# Mutating a nanobody against a Klebsiella pneumoniae carbohydrate kinase family protein

The target was a carbohydrate kinase family protein from Klebsiella pneumoniae, possibly a single domain of it.

Target sequence: MAILSIGFACFDQFFFLNEWPQENTKNFCHDFIESGGGPAANAAWLLGLWGEEVYYIGHLQQDLYGQRIIDEFAEAGVDTSQVVFSDDMITPLASVLVNRLTGSRTIITRKRLC

Starting nanobody (VHH) sequence: QVQLQESGGGLVQAGGSLRLSCAASERIDYETGVGWFRQAPGREREFLAQIEFLGGLVYYAESVKDRTTISRDNAKNTVYLEMNNLNADDTGIYFCAAKVYPYNDPHSRKKYWGQGTQVTVSS

Predicted starting complex, target first:
């Protein structure tokens, strides 16, 4: 039975922190990771990797991040044949601060339109 | 390395409920989400539910969606599976599995599987 995951995709930049930063300070992260994101996109990717038949449905942008998202879906076996590409917006970006002590995630996003 | 441990299995009366826990021995850096699976004797492993940590989106297999809840306690690094109105077809070994970022890196393609917990539904 095919699964449909519908929603916007974004691009996430993860900063993994051993200590929560104080305002007005310079901090170094434990690790840094970038990947395609968004709740529906992440759910589709996980389902694809677990062997489920899944379609991601949404708009992607004709930019570098949009292509990376498509490539990541392909590696996970997610069907993207129903994706609609646009070139009049930019891919949303999220900076995700991960507190490694608590597991919390704090997200700062750049909207589709800057 | 990190081990996942399921708990909360055992004997349950038909019509009853279960609440399973999936706990990691230490925090799994870059963890993206957790899925729950089960395997009845002589059957293939069946997907039940998943939770995606960023954004909190959940997905349930159609066969169990009306009676199943998956949730996470971030502070305890624990994911829970609750299922109601159990019947004999729910008997089996229940497994959790975790996936990590980046998911397209060969080193991070490792699935962290638990050892499983037996659930037996009696009439």
């Amino acid at each position: 039975m095919a699964i449909l995951s519908i929603g916007f995709a974004c691009f996430d930049q993860f900063f993994f922190l051993n200590e929560w930063p104080q305002e007005n300070t310079k901090n170094f992260c434990h690790d840094f990771i970038e990947s395609g994101g968004g709740p529906a996109a992440n759910a589709a990717w996980l389902l694809g990797l677990w062997g489920e038949e899944v379609y991601y449905i949404g708009h992607l942008q004709q930019d570098l991040y949009g292509q990376r998202i498509i490539d990541e879906f392909a590696e996970a076996g997610v069907d993207t044949s129903q994706v609609v590409f646009s070139d009049d917006m930019i891919t949303p970006l999220a900076s995700v601060l991960v507190n490694r002590l608590t597991g919390s995630r704090t997200i700062i996003t750049r909207k589709r339109l800057c | 390395q990190v081990q996942l441990q399921e708990s909360g299995g055992g004997l349950v009366q038909a019509g009853g409920s279960l609440r399973l826990s999936c706990a990691a021995s230490e925090r799994i850096d870059y963890e993206t989400g957790v899925g729950w699976f089960r395997q009845a004797p002589g059957r293939e492993r069946e997907f039940l539910a998943q939770i995606e940590f960023l954004g909190g989106l959940v997905y349930y297999a159609e066969s169990v969606k009306d009676r199943t809840t998956i949730s996470r306690d971030n502070a305890k690094n624990t994911v829970y599976l609750e299922m109601n109105n159990l019947n004999a077809d729910d008997t089996g070994i229940y497994f959790c599995a975790a996936k990590v970022y980046p998911y397209n890196d060969p080193h991070s393609r490792k699935k962290y599987w638990g050892q499983g917990t037996q659930v037996t539904v009696s009439s």

The site included a largely hydrophobic helical stretch from Pro39 to Trp50, a helix bearing Glu72, and strand residues such as Phe14, Phe16 and Ile33. Both chains are numbered sequentially, not by an antibody scheme. None of these binders was made or assayed; all structures and outcomes are predictions.

## 1. G35D

The first candidate placed an aspartate at Gly35 in CDR1 of the starting nanobody, which had no reliable pose on the target. Predicted affinity after G35D stood below that of the start, which remained the running best. The candidate could not be placed reliably either, so no contact explained the decline.

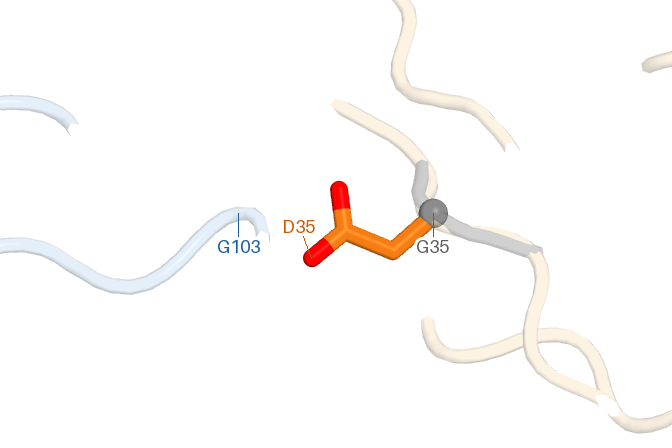
G35D near target Gly103, with the earlier binder overlaid on the new pose, the old residue in gray, the new one in orange and the target in blue. Dashes in these pictures mark polar contacts in a single prediction; some don't hold up in repeat predictions, and the text doesn't count them.

## 2. Y103F

Y103F removed the hydroxyl from CDR3 Tyr103, whose contacts in the starting design were unknown. This candidate was predicted to bind more tightly and became the running best. A defined pose emerged, with Phe103 against target Arg100. The less polar ring may have been easier to bury.

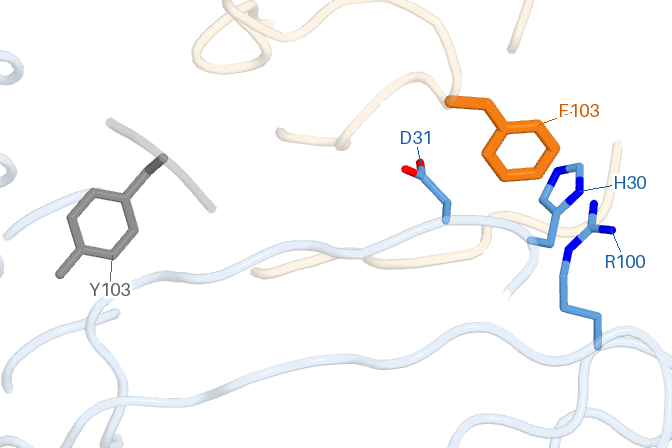
Overlay of Y103F with target His30, Asp31 and Arg100.

## 3. R109M

CDR3 Arg109, which formed a salt bridge with target Glu72, was changed to methionine. Modelled engagement of the target waned, and the mutation was dropped. The pose became uncertain, suggesting that the charge pair helped locate the loop in a way that a long, neutral side chain could not.

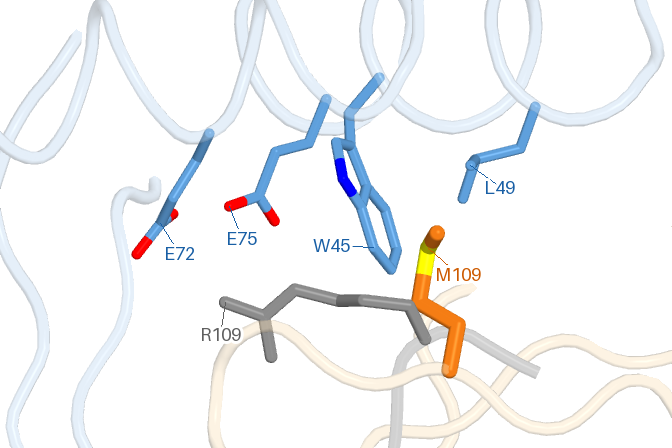
R109M with target Trp45, Leu49, Glu72 and Glu75.

## 4. G33D

G33D added a carboxylate at CDR1 Gly33, which had only grazed target Leu46. Judged against the running best, the candidate's predicted hold was looser, and glycine stayed. No dependable pose was found. There may have been too little room for a side chain beside the target helix.

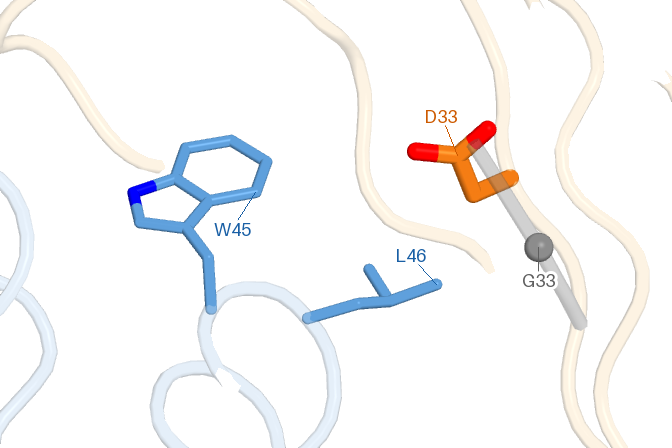
G33D with target Trp45 and Leu46.

## 5. L57E

CDR2 Leu57, which rested on target Pro39, was replaced by glutamate. Computed affinity fell below that of the running best, so leucine was retained. The binder's placement was no longer clear. A proline ring offers a nonpolar surface, which probably suited leucine better than a charged group that prefers water.

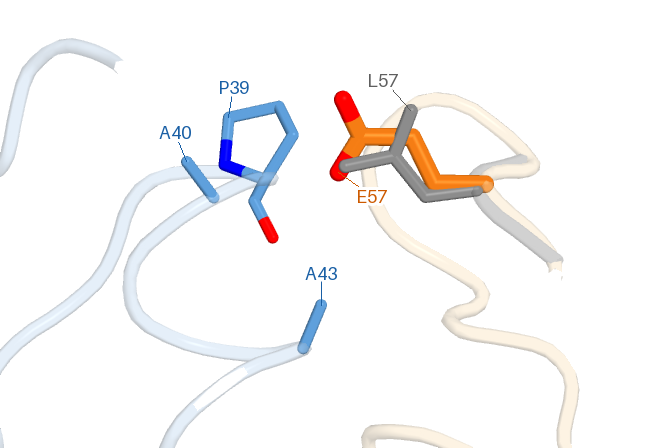
L57E overlaid on the earlier pose, with target Pro39, Ala40 and Ala43.

## 6. E52D

E52D shortened CDR2 Glu52, which lay against target Pro39, Asn42, Ala43 and Leu46 and hydrogen-bonded to Asn42. The candidate was predicted to bind more loosely and was set aside. It lacked a well-defined pose. Because aspartate keeps the charge but is one methylene shorter, reach was the likely requirement.

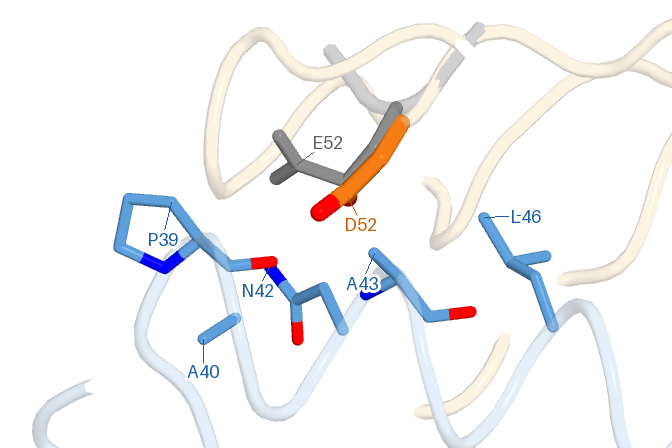
E52D overlaid on the earlier pose, with target Pro39, Asn42, Ala43 and Leu46.

## 7. L54S

CDR2 Leu54, in contact with target Gly38 and Pro39, was changed to serine. Predicted engagement intensified, and L54S joined Y103F in the running best. Ser54 formed a hydrogen bond with target Asn42. A small hydroxyl-bearing residue apparently suited this spot near the start of the helix better than a purely hydrocarbon one.

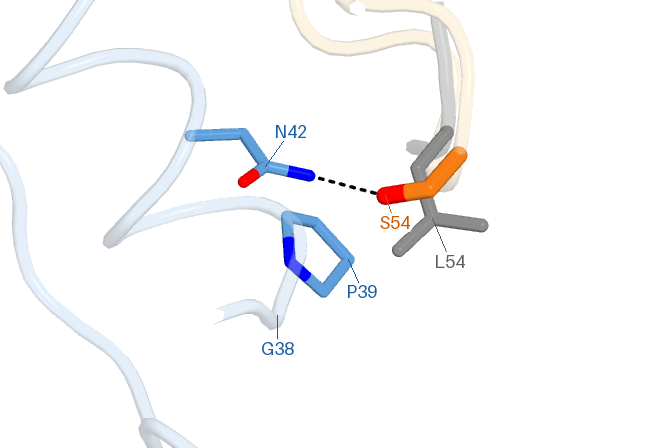
L54S with target Gly38, Pro39 and Asn42.

## 8. G33K

G33K put a lysine at binder Gly33, still in glancing contact with target Leu46. Compared with the running best, the modelled hold was far looser, and the mutation was discarded. The candidate had no trustworthy pose. With both charges now disfavored here, crowding seemed a likelier cause than the sign of the charge.

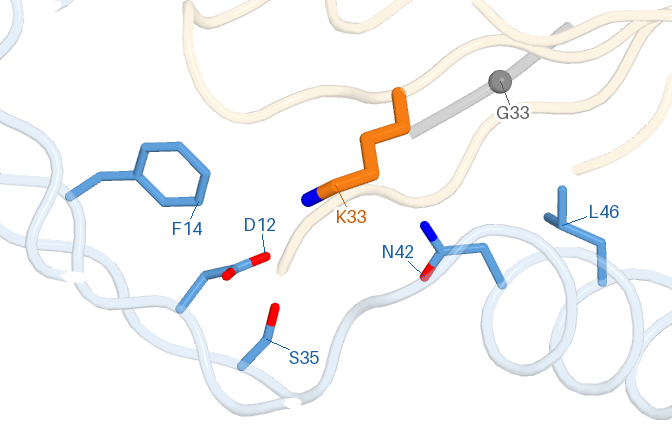
G33K with target Asp12, Phe14, Ser35, Asn42 and Leu46.

## 9. N104L

CDR3 Asn104, which leaned on target Glu72, was replaced by leucine. Predicted affinity stood level with that of the running best, which was left unchanged. Leu104 made no persistent contact with the target, implying that the asparagine's contact had contributed little.

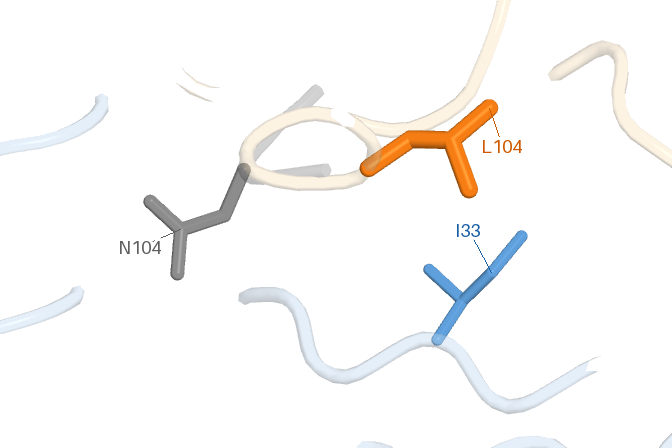
Overlay of N104L with target Ile33.

## 10. S54T

S54T added a methyl group to binder Ser54, a hydrogen-bond partner of target Asn42. The candidate was expected to bind much like the running best, and serine was kept. Thr54 made the same hydrogen bond, so a branched side chain seemed acceptable when the hydroxyl was preserved.

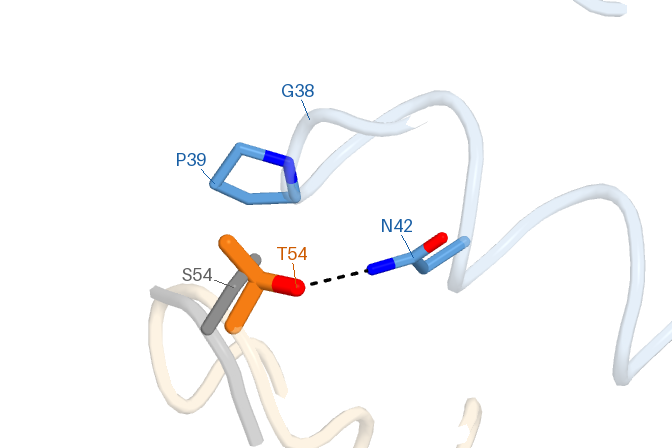
S54T with target Gly38, Pro39 and Asn42.

## 11. N104D

N104D introduced a negative charge at binder Asn104, which touched target Glu72. Computed engagement persisted essentially unchanged, and the mutation was not adopted. Asp104 only brushed target Arg100. Tolerance of both leucine and aspartate suggested a peripheral position.

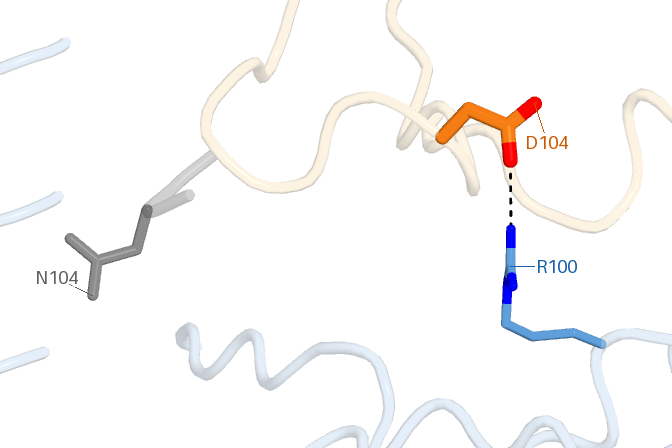
Overlay of N104D with target Arg100.

## 12. R27Y

CDR1 Arg27, hydrogen-bonded to the backbone of target Thr102, was changed to tyrosine. Judged against the running best, the predicted hold was neither firmer nor looser, so arginine remained. Tyr27 lacked that bond and made only faint contact with target Gly103. The bond was probably worth little, as is common where water can substitute.

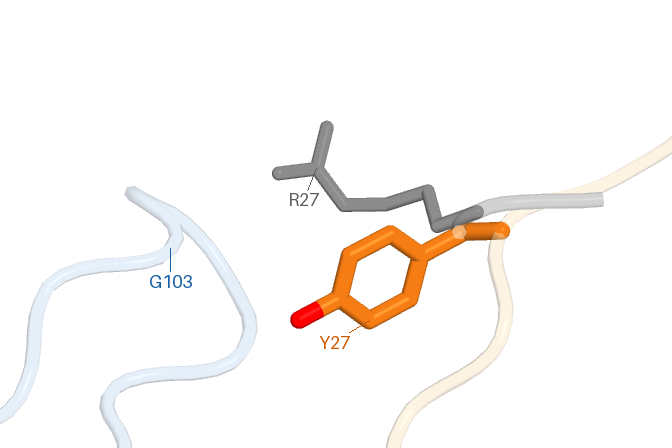
Overlay of R27Y with target Gly103.

## 13. G55A

G55A added a methyl group at CDR2 Gly55, which lightly touched target Pro39. Modelled affinity was about level with that of the running best, and glycine was retained. Ala55 settled against Pro39, but binder Glu52 lost contact with target Leu46, and binder Ser54 lost its hydrogen bond to target Asn42. The gain and losses may have cancelled.

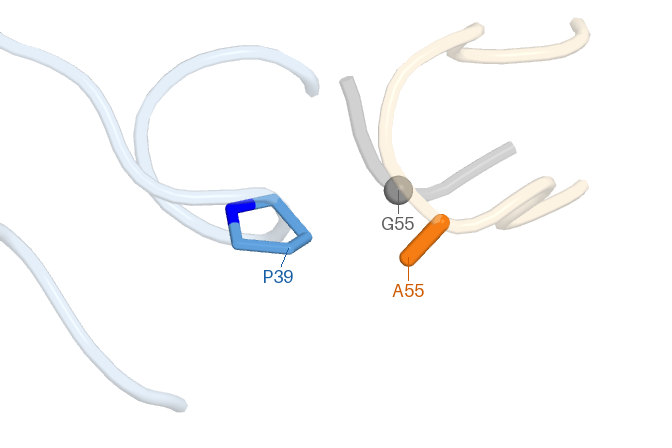
G55A with target Pro39.

## 14. E31A

CDR1 Glu31, which had no lasting contact with the target, was trimmed to alanine. This candidate was predicted to bind more tightly, and E31A was carried forward with L54S and Y103F. Ala31 made no lasting contact either, and binder Gln50 lost a hydrogen bond to the backbone of target Leu47. The contacts did not explain the gain, although an effect on charge or loop shape was possible.

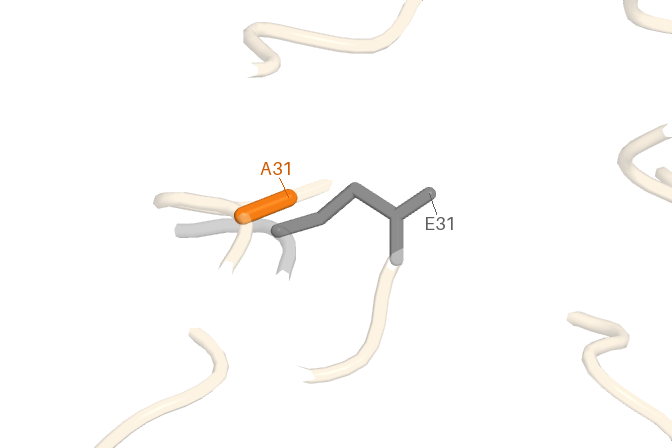
E31A, with no target residue near enough to be drawn.

## 15. G33V

G33V placed a valine at binder Gly33, at the fringe of target Leu46. Predicted engagement weakened, and the running best stood. Val33 packed against target Asn42 and Leu46, but the nanobody adopted a different pose. Acidic, basic and hydrophobic replacements had all fared worse than glycine, suggesting that the favored pose left no space for them.

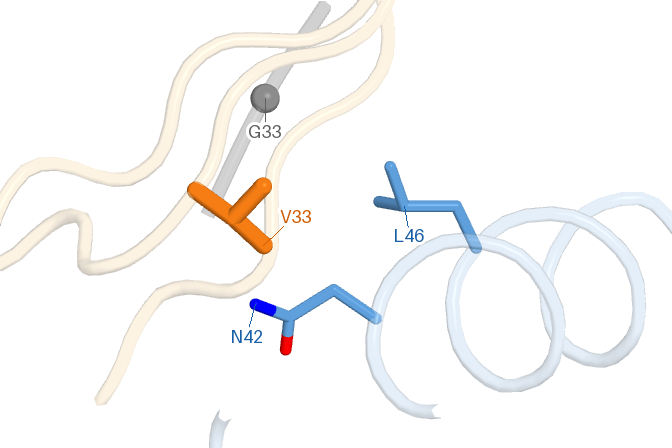
G33V with target Asn42 and Leu46.

## 16. S54V

Binder Ser54, hydrogen-bonded to target Asn42, was changed to valine. Relative to the running best, the computed hold was far looser, and serine stayed. The pose shifted, bringing Val54 onto target Phe14, Val96, Arg105 and Ile107. Binder Phe37, Phe47 and Tyr59 gained contacts along the helix, but binder Thr32 left target Asn42 and Leu46, and binder Phe47 left target Trp50. Valine resembles the tolerated threonine in shape, so the missing hydroxyl was the likely cause.

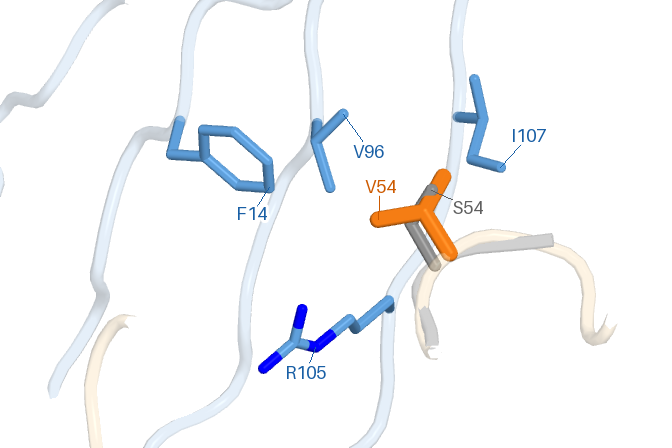
Overlay of S54V with target Phe14, Val96, Arg105 and Ile107.

## 17. K99V

CDR3 Lys99, which lay against target Leu49, was replaced by valine. Predicted affinity after K99V stood far above that of the running best, and the mutation was kept. Val99 contacted target Leu46, Leu49 and Trp50, probably covering this hydrophobic patch without the cost of burying a charge.

The pose also shifted, with binder Tyr30, Ser54 and Tyr101 gaining contacts with target Ile33, Pro39 and Ser35, respectively. Binder Phe47 parted from target Glu52, and Ser54 gave up its hydrogen bond to target Asn42, which was evidently dispensable in this arrangement.

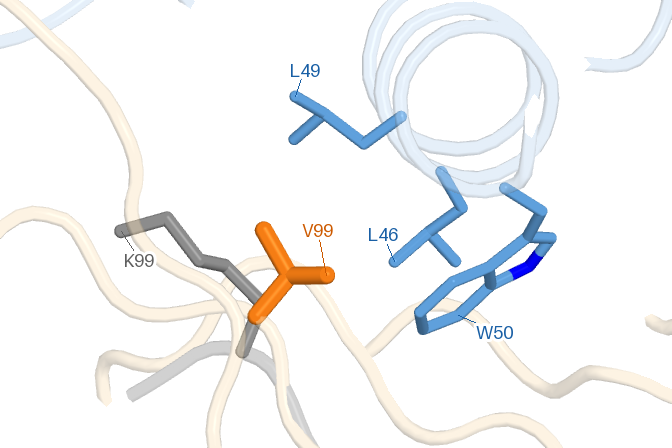
K99V with target Leu46, Leu49 and Trp50.

## 18. Q50W

Q50W put a tryptophan at CDR2 Gln50, which packed against target Leu46 and Leu47 and hydrogen-bonded to target Trp50 and the Ala43 backbone. The candidate was predicted to bind far more loosely and was not kept. In a shifted pose, the new ring met target Pro39, Asn42 and Leu46 without those hydrogen bonds. Binder Tyr30 lost target Phe16 and Ile33, and binder Thr32 lost target Leu46, while new contacts from binder Arg27, Tyr30 and Tyr101 did not compensate. The indole was probably too bulky for the space that glutamine had occupied.

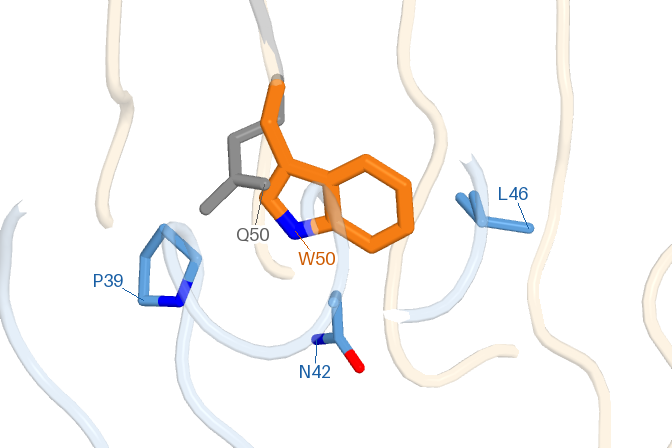
Overlay of Q50W with target Pro39, Asn42 and Leu46.

## The resulting design and the target's preferences

The best design overall was candidate 17, which carried E31A, L54S, K99V and Y103F. It had a confidently modelled interface and was predicted to bind far better than the start.

Final sequence: QVQLQESGGGLVQAGGSLRLSCAASERIDYATGVGWFRQAPGREREFLAQIEFSGGLVYYAESVKDRTTISRDNAKNTVYLEMNNLNADDTGIYFCAAVVYPFNDPHSRKKYWGQGTQVTVSS

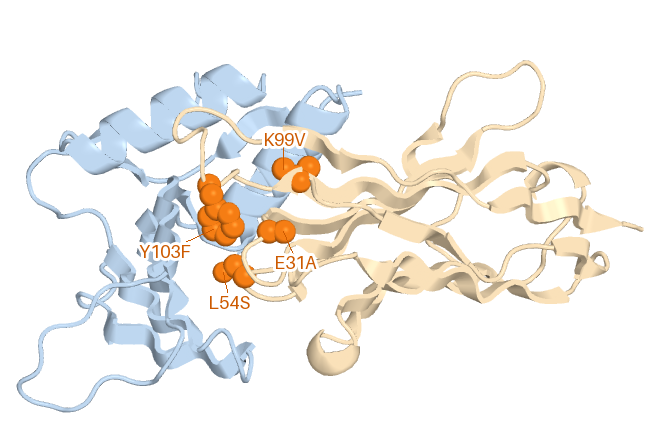
The final complex, with the target in pale blue, the binder in pale orange and the mutated side chains as orange spheres.

The predictions favored nonpolar cover for target Leu46, Leu47, Leu49 and Trp50. A compact hydrophobic residue at binder position 99 gave the largest gain, joining Phe37, Phe47, Tyr59 and Ala97 on that surface. On the strands, the aromatic rings of binder Tyr30, Tyr101 and Phe103 gathered around target Ile33, while binder Leu57 supplied a nonpolar partner for target Pro39.

The favored polar residues appeared to depend on fit: Gln50 for hydrogen bonds to the target helix, Glu52 for its reach to target Asn42, and Arg109 for its salt bridge with target Glu72. Binder position 54 did best with serine or threonine, position 33 with glycine, and position 31 with alanine over glutamate. Positions 27, 55 and 104 tolerated the replacements tried.

On the binder, the predictions argued against adding a side chain at 33, an acid at 35 or 57, a bulky ring at 50, a shorter acid at 52, a purely hydrophobic residue at 54, or loss of the positive charge at 109. They favored added hydrophobicity only selectively, most clearly where it replaced a charged residue facing the target's leucines and tryptophan.